User: The target is SH3 domain-binding glutamic acid-rich-like protein 3. Where does my 63-residue minibinder sit on it?

Target: MGVKLYYTTVTASREVKSQQAEVMRILESKNIVFEMIDISVGNEVREEMRSKAGNPSAVPPQIFNDDQYCGDYQSFSAAVEEDKVLKFLKMA

Starting binder: SPMTLAEVLAEFRRLYRRSRRVLERYIAARGGGGEEAEEAEAFFRRLMRWSLRQMLRRYREAQ

Structure prediction before any mutation:
């Protein structure tokens, strides 16, 4: 069982950069161990992320627990505000 | 079986090298310098620091 965060090393979007960092910071602050997967290293990794998310236009950050899709930044941020991050991560 | 520390560090070096090549191509496509390149370099270093930290945390928890 393991939380996975798909992210990108390169992007023209300051918003994506900020969102990725926010997810990493919050997961770490809640002592949640996660794996980081860089989609910029290959199209196959990006297509894997999109296929598993069920969204051909998905952009990072995308969050999974093993092969279960948890959500994107918007849904993660909402879970943080409601103090339901563990439920969001399928850990509770 | 759990990875050894040496295997974790080797995995990180492979990730670093692959991501570094991506960054270098990205910067080259944008003229090879300037404020945007400096920002991309800084962002890259932050991501690599985070990635190594998470790999080490996973290693320690697997022991």
């Amino acid at each position: 069982m393991g939380v996975k965060l798909y992210y990108t090393t390169v992007t023209a979007s300051r918003e994506v950069k900020s969102q990725q960092a926010e997810v990493m910071r919050i997961l770490e602050s809640k002592n949640i161990v996660f794996e980081m997967i860089d989609i910029s290293v290959g199209n196959e990794v990006r297509e894997e992320m999109r296929s598993k998310a069920g969204n051909p236009s998905a952009v990072p950050p995308q969050i999974f627990n093993d092969d279960q899709y948890c959500g994107d930044y918007q849904s993660f941020s909402a879970a943080v505000e409601e103090d339901k991050v563990l439920k969001f991560l399928k850990m509770a | 079986s759990p990875m050894t520390l040496a295997e974790v560090l080797a995995e990180f070096r492979r990730l670093y090298r692959r991501s570094r090549r991506v960054l270098e191509r990205y910067i080259a496509a944008r003229g090879g310098g300037g404020e945007e390149a400096e920002e991309a370099e800084a962002f890259f270093r932050r991501l690599m620091r985070w990635s190594l930290r998470q790999m080490l945390r996973r290693y320690r928890e697997a022991q």

Expert: Its two helices cover a mixed site. The first lies against target Val10, Thr11, Asp38, Ser40 and Val41. The second runs past target Tyr7, Thr9, helical Lys17, Met24 and Glu28, and the stretch from Val33 to Met36. Every structure and binding effect here is computed, not measured.

User: The start is our first incumbent, the design to beat. Its Arg58, in helix 2, rests against target Val33 and Glu35. Verdict on R58H?

Expert: Strongly detrimental, by prediction. The mutant has no reliable bound pose. Histidine is shorter and mostly uncharged, so it probably suits acidic Glu35 less well.

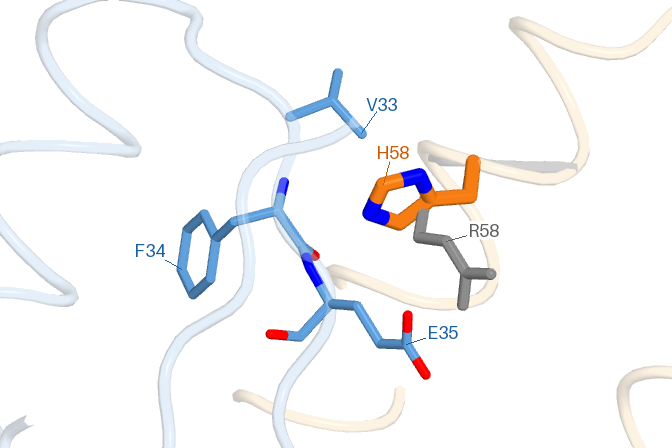
R58H laid onto the incumbent's pose, with the old side chain gray, the new one orange, and target Val33, Phe34 and Glu35 blue. Each close-up shows one of several predicted models, with close polar atoms joined by dashes; a bond that most other predictions lack is treated as absent in the text.

User: Binder Glu61, a turn further along, touches target Val33. Does E61Q make a better or a worse binder?

Expert: A far worse one, as modelled, with no dependable placement. That contact does not explain why so mild a change costs so much here.

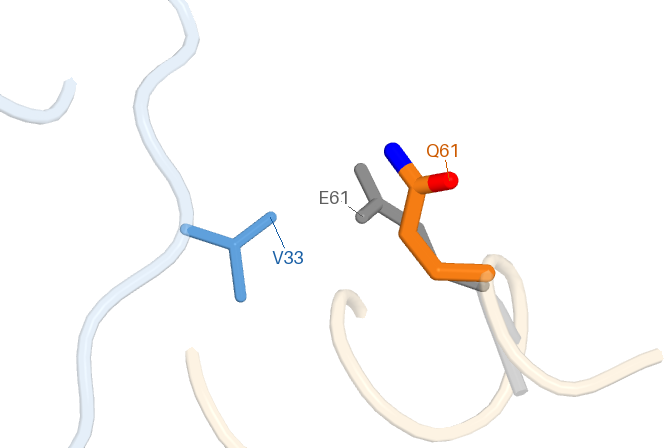
E61Q beside target Val33.

User: Binder Gln54, in helix 2, lies against target Phe34. Is binding lower or higher after Q54L?

Expert: Predicted binding is lower. Leucine touches target Phe34 and Met36, and binder Arg57 reaches target Asn31. However, binder Trp50 and Ser51 lose Met36, and binder Arg53 loses its packing against target Glu28. Leucine may gain its contact at its neighbours' expense.

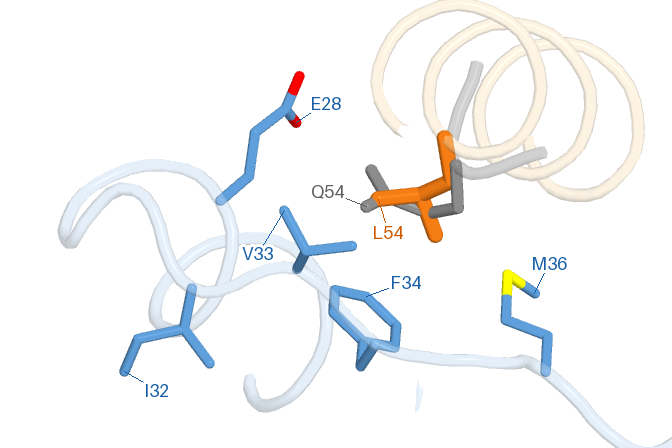
Q54L with target Glu28, Phe34 and Met36.

User: Binder Arg30 in helix 1 grazes target Ala12, Arg46 in helix 2 grazes target Ala21, and Gln54 meets target Phe34. Verdict on R30W, R46F and Q54Y together?

Expert: Predicted to be highly detrimental. No convincing complex forms. Three new aromatic rings may be hard to accommodate, but none can be blamed individually.

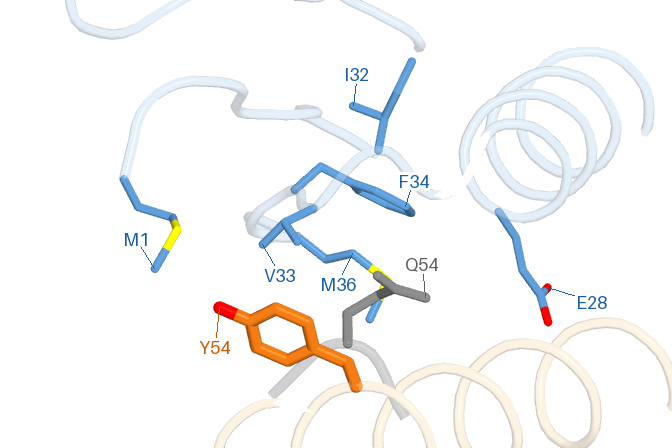
Q54Y with target Glu28, Val33, Phe34 and Met36.

User: Binder Arg53, in helix 2, forms a salt bridge with target Glu28. Is the binder better or worse with R53Y?

Expert: Far worse in the prediction, and its position becomes uncertain. Tyrosine cannot replace the charge pairing, which probably matters in this incumbent.

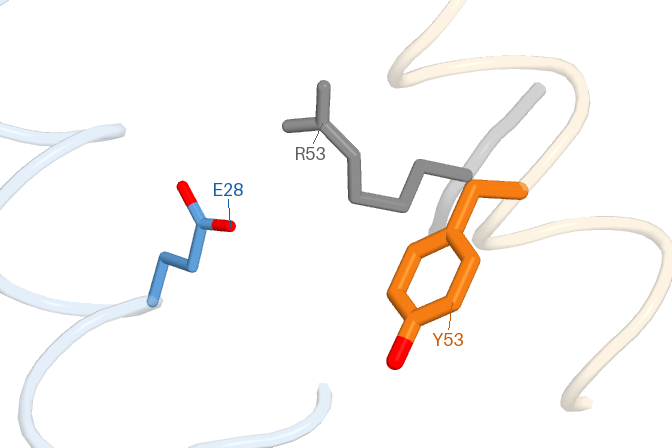
R53Y beside target Glu28.

User: Binder Arg57, also in helix 2, leans on target Val33. Does R57V lower or raise binding?

Expert: Neither; computed binding is essentially the same, so the incumbent stays. Valine keeps that contact, and binder Gln54 gains a hydrogen bond to the backbone of target Phe34. Position 57 apparently needs no charge.

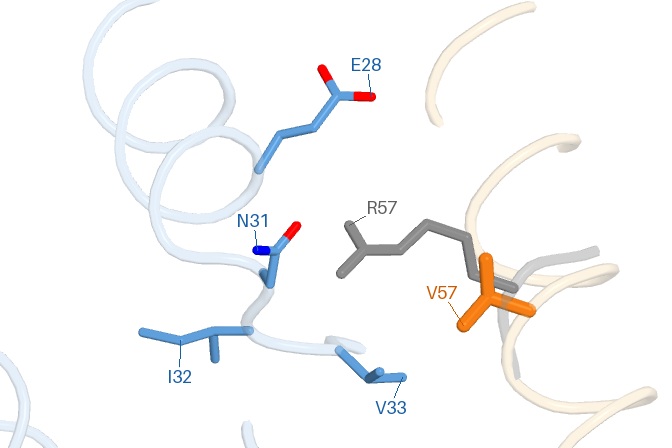
R57V with target Glu28, Asn31, Ile32 and Val33.

User: Verdict on R57L, replacing the same arginine against target Val33?

Expert: Greatly beneficial, by prediction, and this mutant becomes the incumbent. Leucine retains Val33, and binder Gln54 bonds to the target's Phe34 backbone. Binder Trp50 trades target Arg25 for Ala21 and hydrogen-bonds to target Glu28, against which binder Arg53 stops packing. Valine also brings the backbone bond, so leucine's longer hydrophobic reach may be the difference.

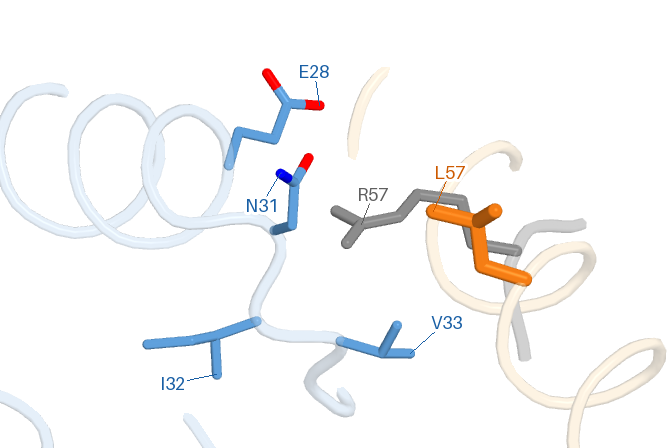
R57L with target Glu28, Asn31, Ile32 and Val33.

User: In helix 2, Phe43 now touches target Lys17, and Glu61 target Val33. Binder Trp50 contacts target Ala21, Met24, Met36 and Glu28. Do F43D, W50A and E61Q together make a better or a worse binder?

Expert: A better one, as modelled, and all three carry forward. Asp43 forms a salt bridge with target Lys17, Ala50 touches target Met36, and Gln61 keeps target Val33, while binder Leu47 loses target Thr9. No single mutation can take the credit. E61Q is very harmful alone in the starting binder, so its effect seems to depend on context.

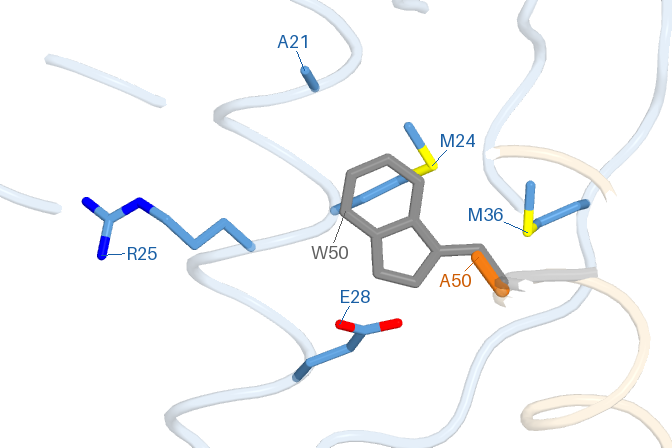
W50A with target Ala21, Met24, Arg25, Glu28 and Met36.

User: Binder Arg18, in helix 1, sits against target Val41. Is binding lower or higher after R18I?

Expert: Neither; it is expected to stay about level, and Arg18 remains. Isoleucine keeps Val41, though binder Val22 loses it. Either side chain can probably supply this nonpolar contact.

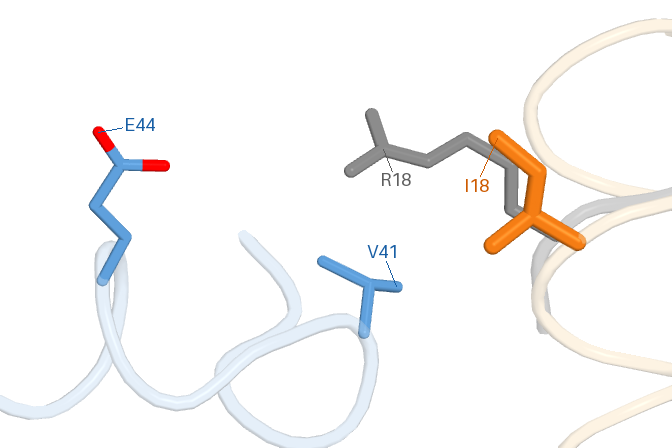
R18I with target Val41 and Glu44.

User: Binder Ala50 touches target Met36. Verdict on A50L?

Expert: Neutral, by prediction, so alanine stays. Leucine reaches target Met24, Glu28 and Phe34 as well as Met36. There seems to be room for bulk here, but little reward for it.

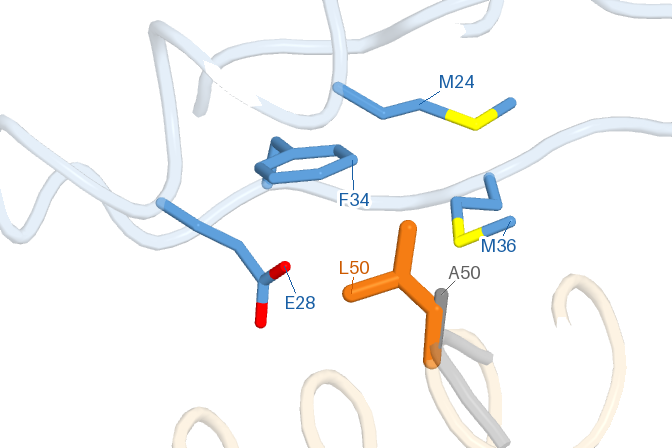
A50L with target Met24, Glu28, Phe34 and Met36.

User: Back at binder Arg18, against target Val41, is the binder better or worse with R18L?

Expert: Neither; it stays comparable in the prediction and is not kept. Leucine only brushes Val41, and binder Val22 again loses it, suggesting that close packing there contributes little.

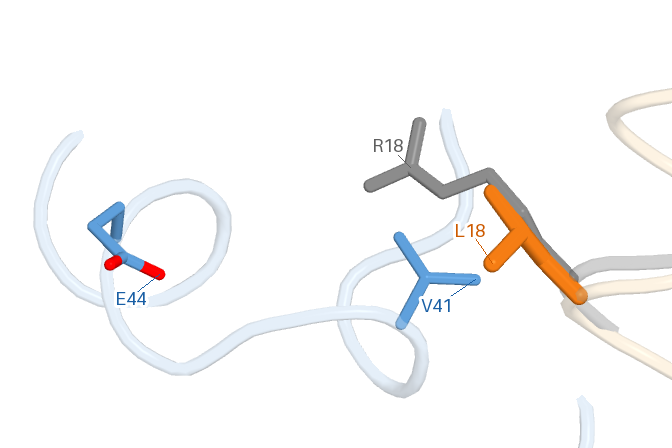
R18L with target Val41 and Glu44.

User: Binder Arg21, in helix 1, has no lasting contact with the target. Does R21K lower or raise binding?

Expert: Neither; modelled binding is essentially unchanged, and the incumbent holds. Lysine also stays off the target and preserves the charge, which likely explains the tie.

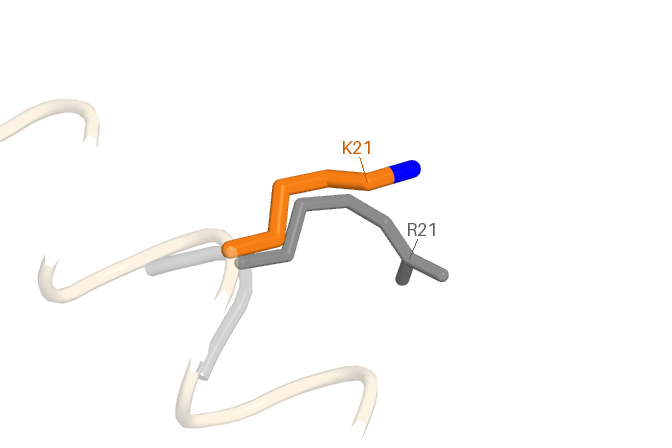
R21K, with no target residue near enough to draw.

User: Binder Met48, in helix 2, just skims target Tyr7. Verdict on M48Q?

Expert: Predicted to be beneficial, giving a new incumbent. Glutamine also only skims Tyr7, but binder Phe44 gains contact with target Thr9. The benefit may be indirect, with a polar residue at the rim letting its neighbour settle.

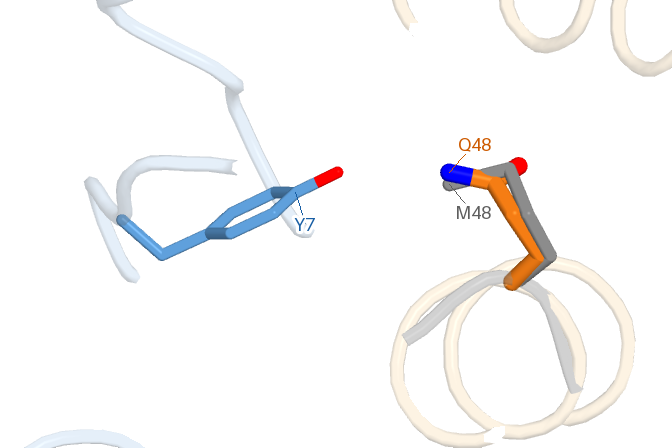
M48Q beside target Tyr7.

User: Binder Gln48 borders target Tyr7, and binder Ser51 touches target Met36. Binder Arg58 meets target Val33 and now forms a salt bridge with target Glu35. Do Q48A, S51I and R58Y make a better or a worse binder?

Expert: A far worse one, as computed, with no trustworthy pose. Losing the salt bridge is a plausible cause, in keeping with R58H, but the other mutations may contribute.

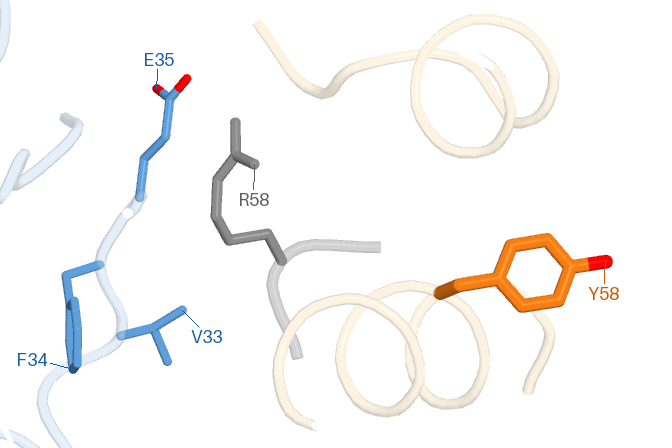
R58Y laid onto the incumbent's pose, with target Val33, Phe34 and Glu35.

User: Binder Gln54 lies against target Phe34 and hydrogen-bonds to its backbone. Is binding lower or higher after Q54I?

Expert: Much lower, by prediction. Isoleucine touches target Glu28 and Phe34 but cannot make that bond, and binder Ala50 loses target Met36. Together with Q54L, this suggests that the position suits a polar amide better than a branched hydrocarbon.

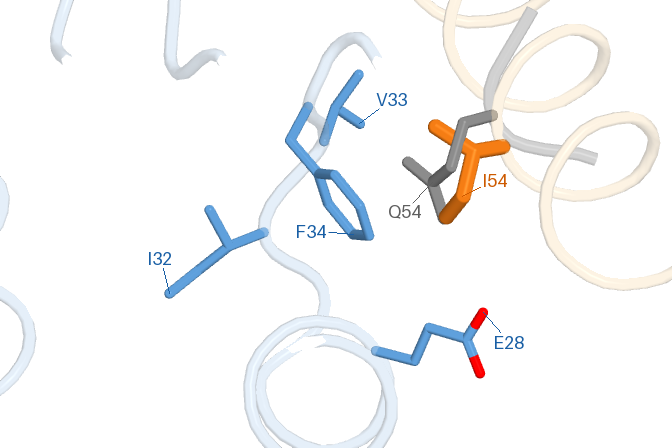
Q54I with target Glu28, Ile32, Val33 and Phe34.

User: Binder Leu23, in helix 1, makes only glancing contact with target Thr9 and Val10. Verdict on L23P?

Expert: Severely detrimental, as modelled. The binder cannot be placed reliably. Leucine may support the binder's own fold, and proline probably also disrupts the helix.

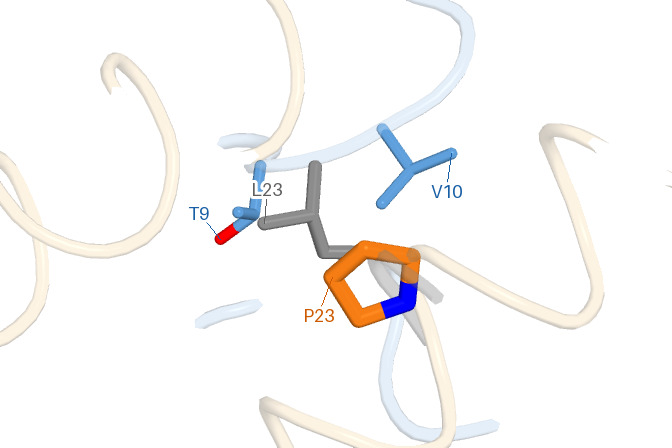
L23P with target Thr9 and Val10.

User: Binder Asp43 pairs its charge with target Lys17. Is the binder better or worse with D43S?

Expert: Neither; predicted binding stays comparable, and Asp43 remains. Serine makes no persistent target contact, so the salt bridge appears dispensable.

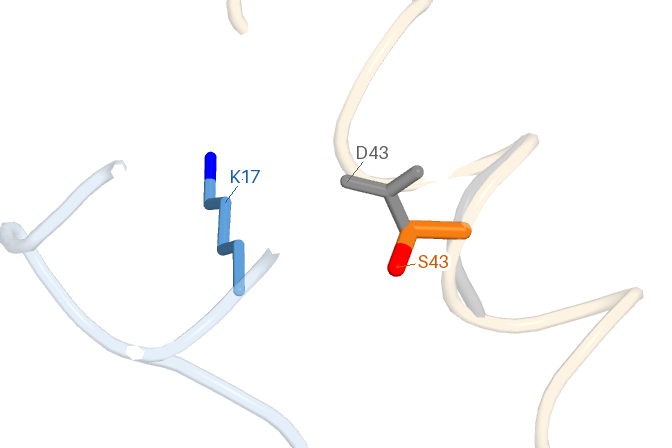
D43S beside target Lys17.

User: Returning to binder Leu23, at the edge of target Thr9 and Val10, does L23E lower or raise binding?

Expert: It lowers computed binding sharply, leaving no credible pose. Glutamate is comfortable in helices, so both replacements may suffer from losing a hydrophobic side chain that helps hold the binder together.

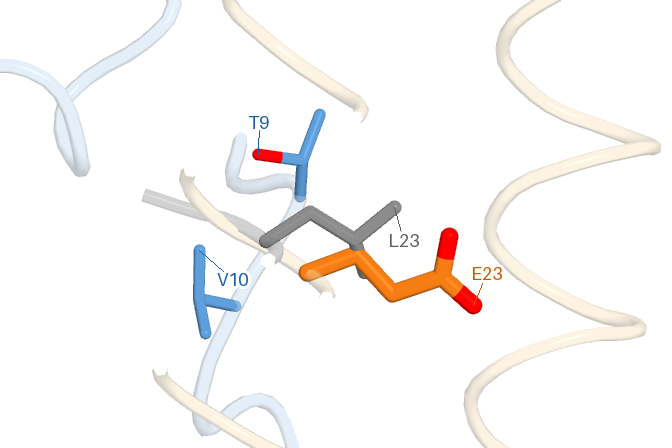
L23E with target Thr9 and Val10.

User: Which design is best overall?

Expert: The incumbent carrying F43D, M48Q, W50A, R57L and E61Q. It is predicted to bind far better than the start, with a confidently modelled interface.

Final binder: SPMTLAEVLAEFRRLYRRSRRVLERYIAARGGGGEEAEEAEADFRRLQRASLRQMLLRYRQAQ

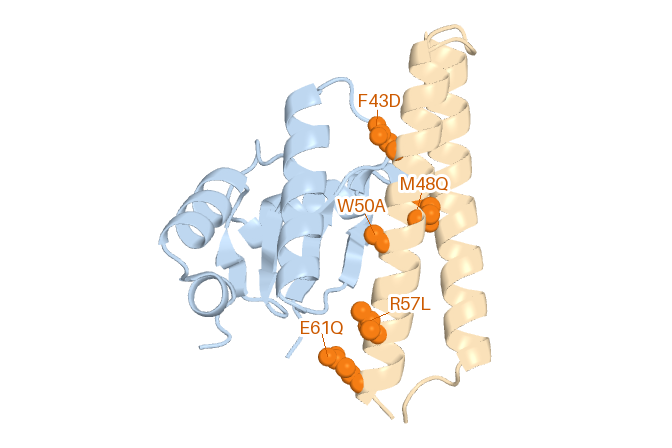
The final complex, with the target pale blue, the binder pale orange, and side chains that differ from the start as orange spheres.

User: What does this target want from a binder?

Expert: The predictions favor a second helix matched to the target's Val33 to Glu35 stretch: hydrophobic Leu57 against Val33, the amide of Gln54 bonded to the Phe34 backbone, and positive Arg58 paired with Glu35. Binder Phe44, Leu47 and Ser51 cover target Thr9, Tyr7, Met24 and Met36. In helix 1, Val22 and Tyr26 cover target Val10, and Ser19 bonds to target Asp38. None of those six binder positions is varied alone, so their preferences are less certain.

Glutamine is favored over methionine at binder position 48, while positions 18, 21, 43 and 50 tolerate the single changes tried without gaining from them. The predictions argue against branched hydrophobic residues at 54, histidine at 58, tyrosine at 53 (at least in the starting binder), and proline or glutamate in place of Leu23, however little that leucine touches the target.